The target was an Rx N-terminal domain-containing protein from Brassica cretica, or possibly one domain of it. Its site was a largely helical surface mixing aromatic, aliphatic and charged side chains.

Target sequence: MKSQPEFHTREEVDQLVEGIYRALETTEQRFDGRYDDIYFRMDLTISALTSKKFNLESLGDKLQRIENTTASMKDKWRIGDEAMRDFTVTWFN

Starting design, an 87-residue minibinder: SDEEAEEGIRRVEREARTPEGAIRVIEQIADILEEAARRRPSPTAEDMIELLRLAADEIRESPELQELLVELAINILELIILIAAHQ

In silico complex, binder last:
Amino acid sequence: MKSQPEFHTREEVDQLVEGIYRALETTEQRFDGRYDDIYFRMDLTISALTSKKFNLESLGDKLQRIENTTASMKDKWRIGDEAMRDFTVTWFN
Amino acid sequence: SDEEAEEGIRRVEREARTPEGAIRVIEQIADILEEAARRRPSPTAEDMIELLRLAADEIRESPELQELLVELAINILELIILIAAHQ
């Protein structure tokens, strides 16, 4: 009869670590999908504004800035978490 | 919470039924974010503030674009909420 201590075996620890790692990956994939959905809707909106540009001379420079700034935001998607949290405290309270 | 986020977005939709209301609520979002970014430097917040100010300015010049520009502002608000929750 084998006596086993109450400590976890190496294999049990490895399985726990793998499970935690896998959960983190799934969470990150979910956030990435939500970012992509928002960016897709922004791109559709900008495209609709661009379609109206042919008749609106004043929109040209602003549309260019909107397009450039939107691209810059996509590159920085995780920067500013604390400022965004402070925003939500004020906006929702 | 998801309920609070949805209610905050519906607030924008209600106030933005007129061009003047849309300008006010977009500028309010920008003002609150600017104050938050003043205390916590955030390059992403700076870009968002610029987009919001540009959207409000364009509604002033072209009120017929109100719905599209409000939609852009709502997308920015949703992104702010998502970034805040991503921790």
């Amino acid at each position: 009869m084998k006596s086993q201590p109450e400590f976890h075996t190496r294999e049990e620890v490895d399985q726990l670590v793998e499970g935690i790692y896998r959960a983190l990956e799934t969470t990150e994939q979910r956030f990435d999908g939500r970012y992509d959905d928002i960016y897709f809707r922004m791109d559709l909106t900008i495209s609709a504004l661009t379609s109206k540009k042919f008749n609106l001379e004043s929109l040209g420079d602003k549309l260019q800035r909107i397009e450039n700034t939107t691209a810059s935001m996509k590159d920085k998607w995780r920067i500013g978490d604390e400022a965004m949290r402070d925003f939500t405290v004020t906006w929702f309270n | 919470s998801d309920e609070e986020a949805e209610e905050g977005i519906r607030r924008v939709e209600r106030e933005a039924r007129t061009p003047e209301g849309a300008i006010r609520v977009i500028e309010q979002i920008a003002d609150i974010l600017e104050e938050a970014a003043r205390r916590r430097p955030s390059p992403t917040a700076e870009d968002m503030i610029e987009l919001l100010r540009l959207a409000a300015d364009e509604i002033r010049e072209s009120p017929e674009l109100q719905e599209l520009l409000v939609e852009l502002a709502i997308n920015i608000l949703e992104l702010i909420i998502l970034i805040a929750a991503h921790q």

All structures and binding outcomes here were predicted by computer rather than measured. Each trial altered the template, meaning the best design up to that point. Changed residues belong to the binder, and their contact partners to the target.

Trial 1 combined p.Arg11Trp and p.Ile29Trp. Arg11 had lain against Trp91 and hydrogen-bonded to its backbone, while Ile29 touched Phe87 and Trp91. The variant's predicted engagement with the target faded sharply. No reliable pose emerged, perhaps because the added indole rings crowded this aromatic patch.

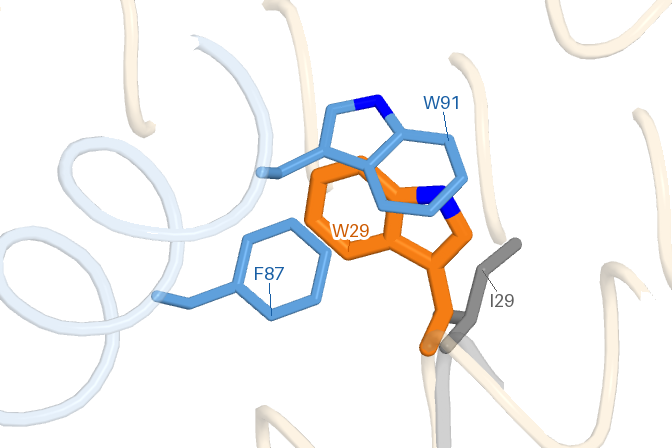
The p.Ile29Trp variant laid onto the earlier pose by Phe87 and Trp91, with the old side chain gray, the new one orange and target residues blue. Here and below, any dashes link polar atoms that lie close in one sampled model; the discussion ignores those that don't recur across predictions.

Trial 2 paired p.Ile32Gln with p.Glu78Asp. Ile32 had contacted Phe87, Thr90 and Trp91; Glu78 had touched Ile38 and formed a salt bridge with Arg41. The modelled complex was more stable, and this variant became the template. Gln32 retained only Phe87, whereas the shorter Asp78 kept both partners. The binder's Asp2 also gained a salt bridge with Arg30, but the local contacts did not explain the improvement.

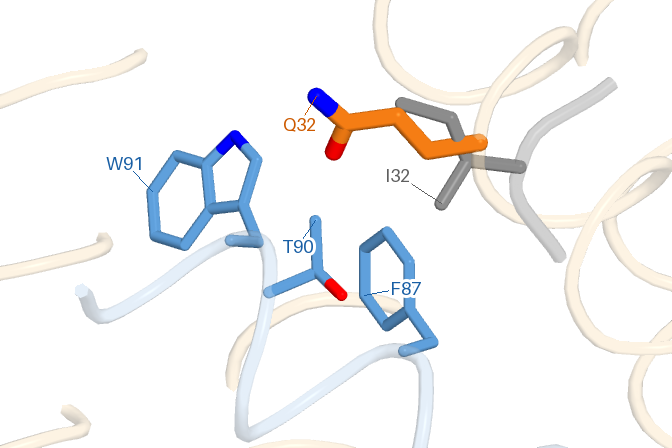
The p.Ile32Gln change beside Phe87, Thr90 and Trp91.

Trial 3 introduced p.Leu68Phe and p.Ile81Leu. Leu68 had rested on Ala48, Leu49 and Lys52, and Ile81 on Trp91 and Phe92. Bearing these substitutions, the binder was predicted to bind far less strongly. It could not be placed with confidence; the rigid phenyl ring may have fitted poorly against the target helix, though Leu81 could also have contributed.

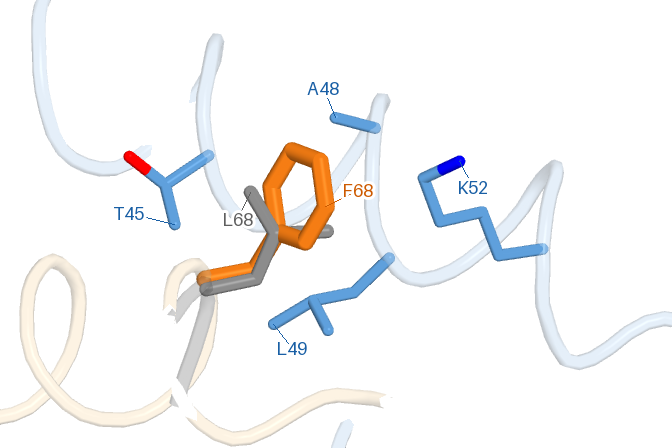
The p.Leu68Phe change beside Thr45, Ala48, Leu49 and Lys52.

Trial 4 made p.Leu54Ala and p.Leu79Arg. Leu54 had touched Lys62, and Leu79 had sat among Tyr35, Ile38 and Thr70. Computed engagement fell steeply, leaving no dependable pose. Burying a charge among largely nonpolar neighbors was a plausible cause, as was the packing given up with alanine.

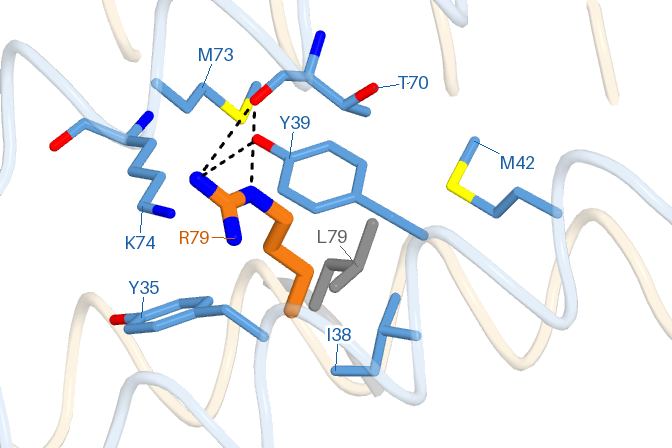
The p.Leu79Arg change among target residues including Tyr35, Ile38, Tyr39 and Thr70.

Trial 5 combined p.Glu71Ser and p.Ile83Val. Glu71 had hydrogen-bonded to Thr45, and Ile83 had contacted Phe31, Tyr35, Met73 and Trp77. The predicted complex was about equally stable, so the template stayed. Ser71 only grazed Thr45, and Val83 kept Phe31 and Trp77, suggesting that the lost contacts mattered little.

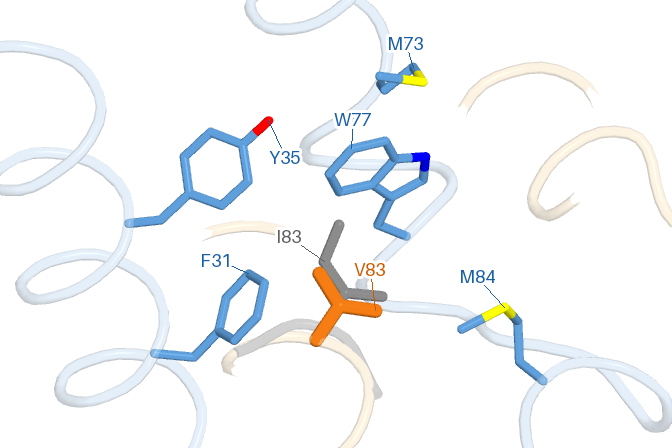
The p.Ile83Val change beside Phe31, Tyr35, Met73, Trp77 and Met84.

Trial 6 brought in p.Glu58Met and p.Leu65Asn. Glu58 had touched Leu59 and formed a salt bridge with Lys62; Leu65 had lain against Leu49, Lys52 and Phe54. The binder was expected to bind more strongly and became the template. Met58 spread across Phe54, Leu59, Lys62 and Leu63, while Asn65 left Leu49 and hydrogen-bonded to Lys52. Flexible methionine may have covered this hydrophobic patch better than glutamate, although either change could have supplied the gain.

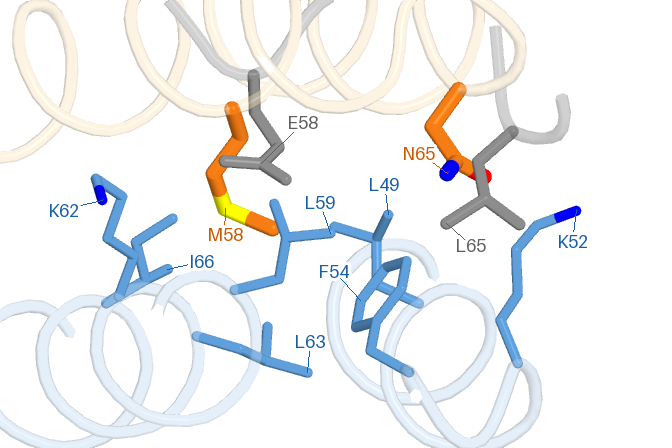
The p.Glu58Met and p.Leu65Asn changes near Lys52, Phe54, Leu59, Lys62 and Leu63.

Trial 7 paired p.Gln28Glu with p.Thr44Ser. Gln28 had contacted Trp91, and Thr44 had contacted Met73 and Met84. Predicted engagement intensified, and both changes entered the template. Glu28 had no lasting partner, Ser44 now met Lys76 and Trp77, and the binder's Arg40 gained a salt bridge with Glu82. Dropping threonine's methyl group possibly let the neighboring loop settle differently.

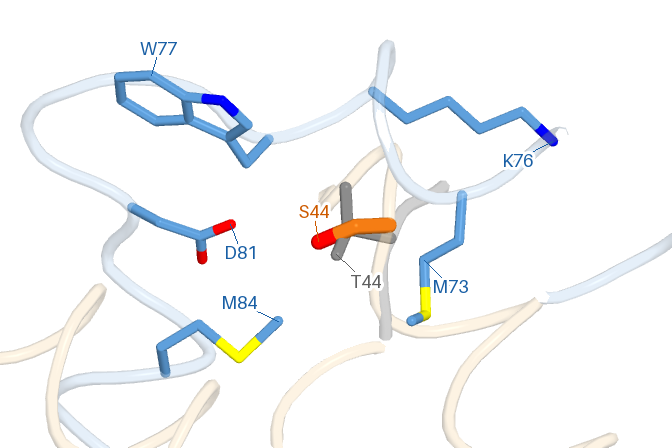
The p.Thr44Ser change near Met73, Lys76, Trp77, Asp81 and Met84.

Trial 8 introduced p.Asn65Arg and p.Ile80Thr. Asn65 had hydrogen-bonded to Lys52 and touched Phe54; Ile80 had rested on Met84 and Phe87. The computed complex was less stable. Arg65 reached Leu49 and the Lys53 backbone but lost the hydrogen bond to Lys52, while Thr80 kept both partners. A positive charge near lysines, or a hydroxyl in a nonpolar contact, may have been costly.

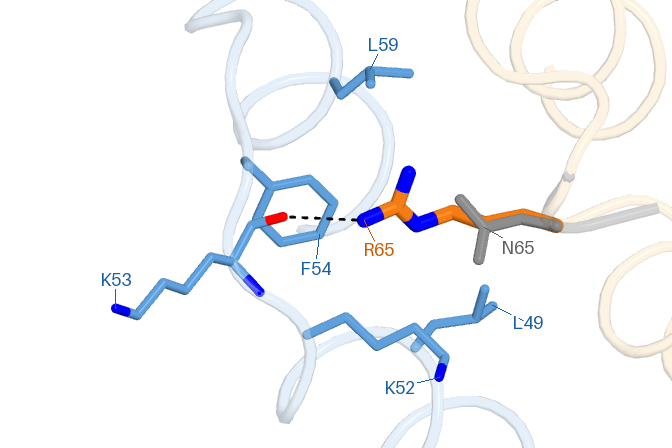
The p.Asn65Arg change near Leu49, Lys52, Lys53 and Phe54.

Trial 9 made p.Leu33Ile and p.Met58Val. Leu33 had touched Phe87, and Met58 had covered Phe54, Leu59, Lys62 and Leu63. With these substitutions, the binder was modelled as binding less strongly. Ile33 added Met84, but Val58 lost Phe54 and Leu63, suggesting that valine was too short to span the patch.

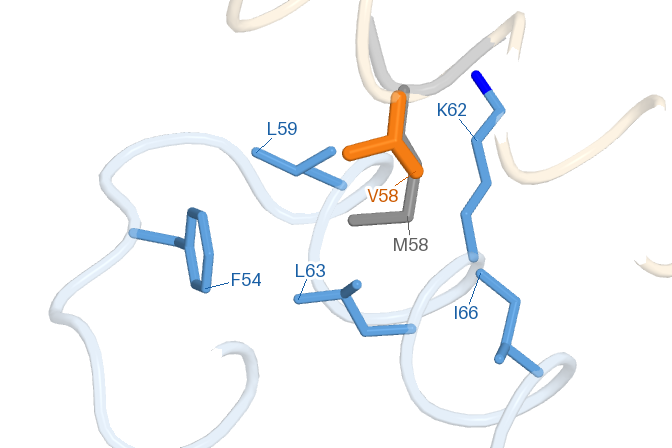
The p.Met58Val change beside Phe54, Leu59, Lys62 and Leu63.

Trial 10 combined p.Arg11Glu and p.Glu61Thr. Arg11 had lain against Trp91; Glu61 had touched Leu59, hydrogen-bonded to Ser58 and paired with the charge of Lys62. Predicted engagement dropped markedly. Neither replacement held a consistent contact. Threonine probably lacked the reach and charge for Lys62, and glutamate may have suited the tryptophan ring less well than arginine.

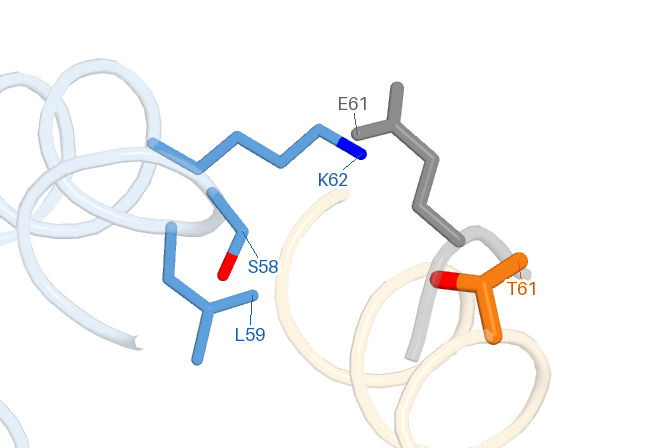
The p.Glu61Thr change beside Ser58, Leu59 and Lys62.

Trial 11 paired p.Glu4Ala with p.Leu51Tyr. Glu4 had just brushed Phe92, while Leu51 had nestled against Ile66, Thr69 and Met73. The modelled complex was much less stable. Ala4 contacted Phe92, and Tyr51 added Met42 and a hydrogen bond to Thr70. However, the binder's Asp47 lost Thr69 and Met73, so the larger ring may have displaced nearby packing.

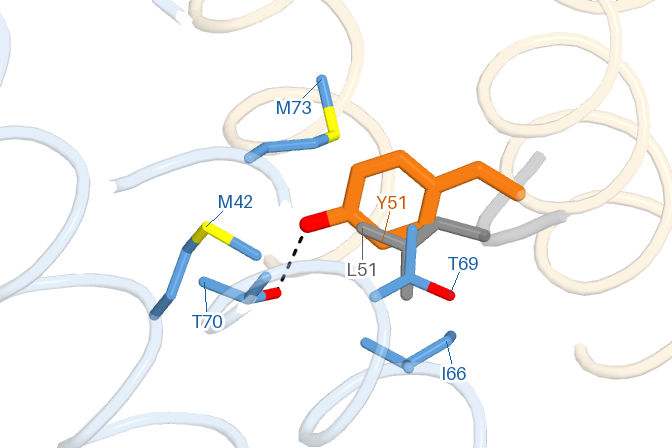
The p.Leu51Tyr change among Met42, Ile66, Thr69, Thr70 and Met73.

Trial 12 introduced p.Glu71Met and p.Leu72Lys. Glu71 had only skimmed Thr45, whereas Leu72 had sat against Met42 and Ile66. The binder was predicted to bind far more weakly. Met71 found no regular partner, and Lys72 instead met Leu63 and formed a salt bridge with Glu67. Since serine had been tolerated at position 71, losing leucine's hydrophobic packing seemed the likelier cause.

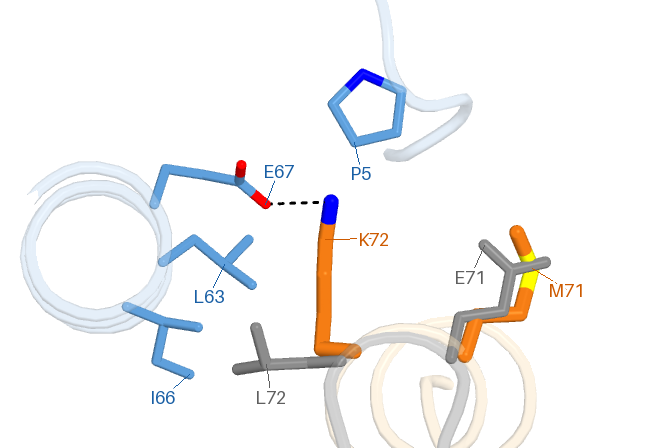
The p.Leu72Lys and p.Glu71Met changes near Leu63, Ile66 and Glu67, with the old binder laid onto the new pose.

Trial 13 made p.Gln32Leu and p.Met58Glu. Gln32 had touched Phe87 and Trp91, and Met58 had spanned Phe54, Leu59, Lys62 and Leu63. Computed engagement faded greatly. Leu32 added Thr90, while Glu58 regained the Lys62 salt bridge but lost Phe54 and Leu63. This fitted a preference for methionine at position 58, though no trial changed that residue alone.

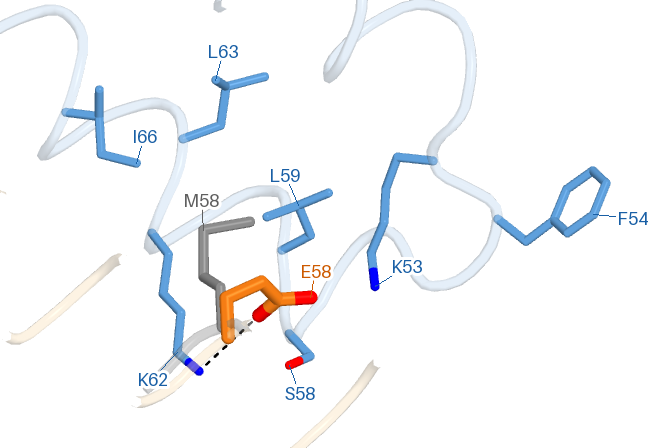
The p.Met58Glu change near Phe54, Leu59, Lys62 and Leu63.

Trial 14 combined p.Ile29Leu and p.His86Ala. Ile29 had contacted Phe87 and Trp91. His86 had touched Phe31, Trp77 and Ile79, with a hydrogen bond to the target's Glu28 and a backbone one to Gly80. The predicted complex was less stable. Leu29 kept its partners but Ala86 retained only Phe31, pointing to the missing imidazole as the more probable cause.

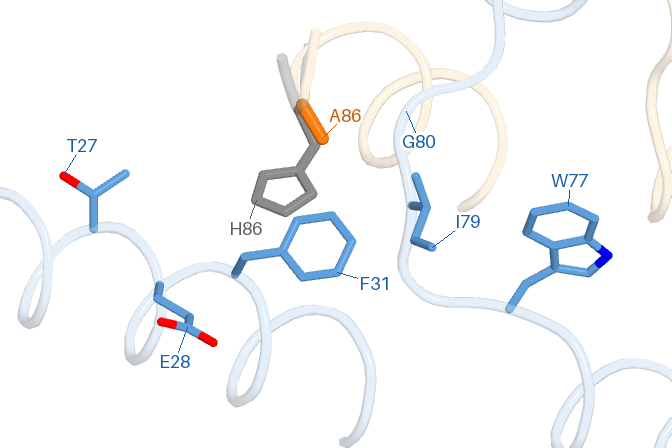
The p.His86Ala change near the target's Glu28, Phe31, Trp77, Ile79 and Gly80.

Trial 15 paired p.Pro43Val with p.Asp78Ile. Pro43 had touched Lys76; Asp78 had contacted Ile38 and formed a salt bridge with Arg41. The binder was expected to bind much less strongly. Val43 added Ile79 and a backbone hydrogen bond to Asp81, while Ile78 kept only Ile38. Losing the charge pair, or proline's restraint on the loop, may have outweighed these additions.

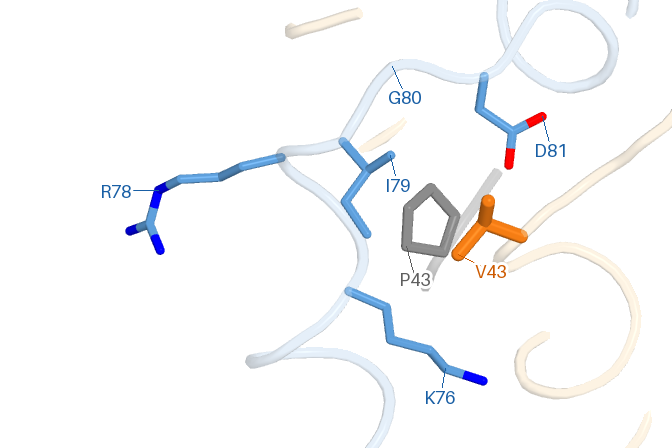
The p.Pro43Val change beside Lys76, Ile79, Gly80 and Asp81.

Trial 16 introduced p.Asn75Ile and p.Ile81Met. Asn75 had hydrogen-bonded to Arg41 and touched Met42, and Ile81 had rested on Phe92. Predicted engagement remained roughly steady, and the template was kept. Ile75 lay against Arg41 and Met42, and Met81 still reached Phe92, so nonpolar contact may have compensated for the hydrogen bond.

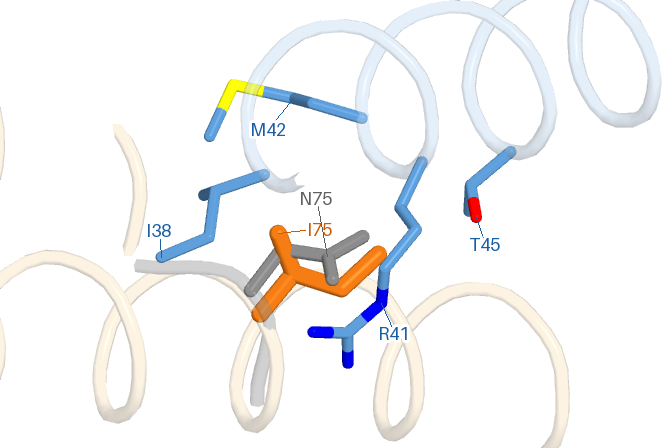
The p.Asn75Ile change beside Ile38, Arg41, Met42 and Thr45.

The best design overall came from trial 7 and carried p.Gln28Glu, p.Ile32Gln, p.Thr44Ser, p.Glu58Met, p.Leu65Asn and p.Glu78Asp. Its interface was modelled with confidence, and its predicted binding was far better than the starting design's.

Final sequence: SDEEAEEGIRRVEREARTPEGAIRVIEEIADQLEEAARRRPSPSAEDMIELLRLAADMIRESPENQELLVELAINILDLIILIAAHQ

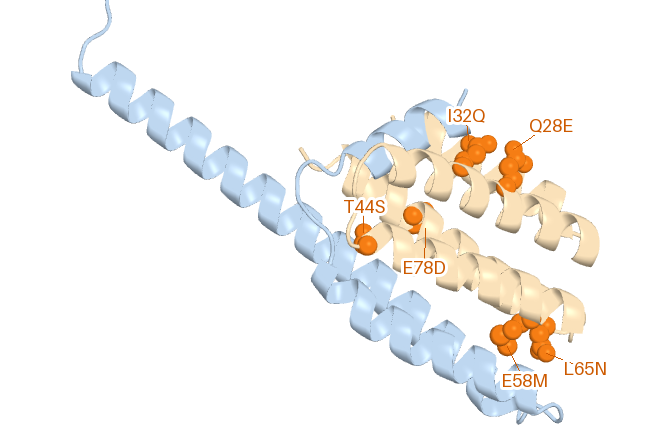
The whole final complex, with the target pale blue, the binder pale orange and side chains differing from the start shown as orange spheres.

Because changes came in pairs, preferences at single positions remained inferences. The predictions favored medium-sized aliphatic side chains at the heart of the interface: binder Leu51 and Leu72 against target Ile66, Leu68 against Leu49, Leu79 against Tyr35 and Ile38, and Ile29 and Ile80 against Phe87. They also favored a long, flexible hydrophobe, Met58, over target Phe54, Leu59 and Leu63.

Around that core, the predictions favored binder acids at positions 61 and 78 facing target Lys62 and Arg41, Arg11 and Gln32 by Trp91, a small Ser44 by Trp77, Asn65 by Lys52, and His86 by Phe31. Binder positions 71, 75, 81 and 83 tolerated some substitution. The predictions argued against replacing core aliphatics with aromatic rings or charges, shortening Met58, or removing those acids, even when a variant gained contacts elsewhere.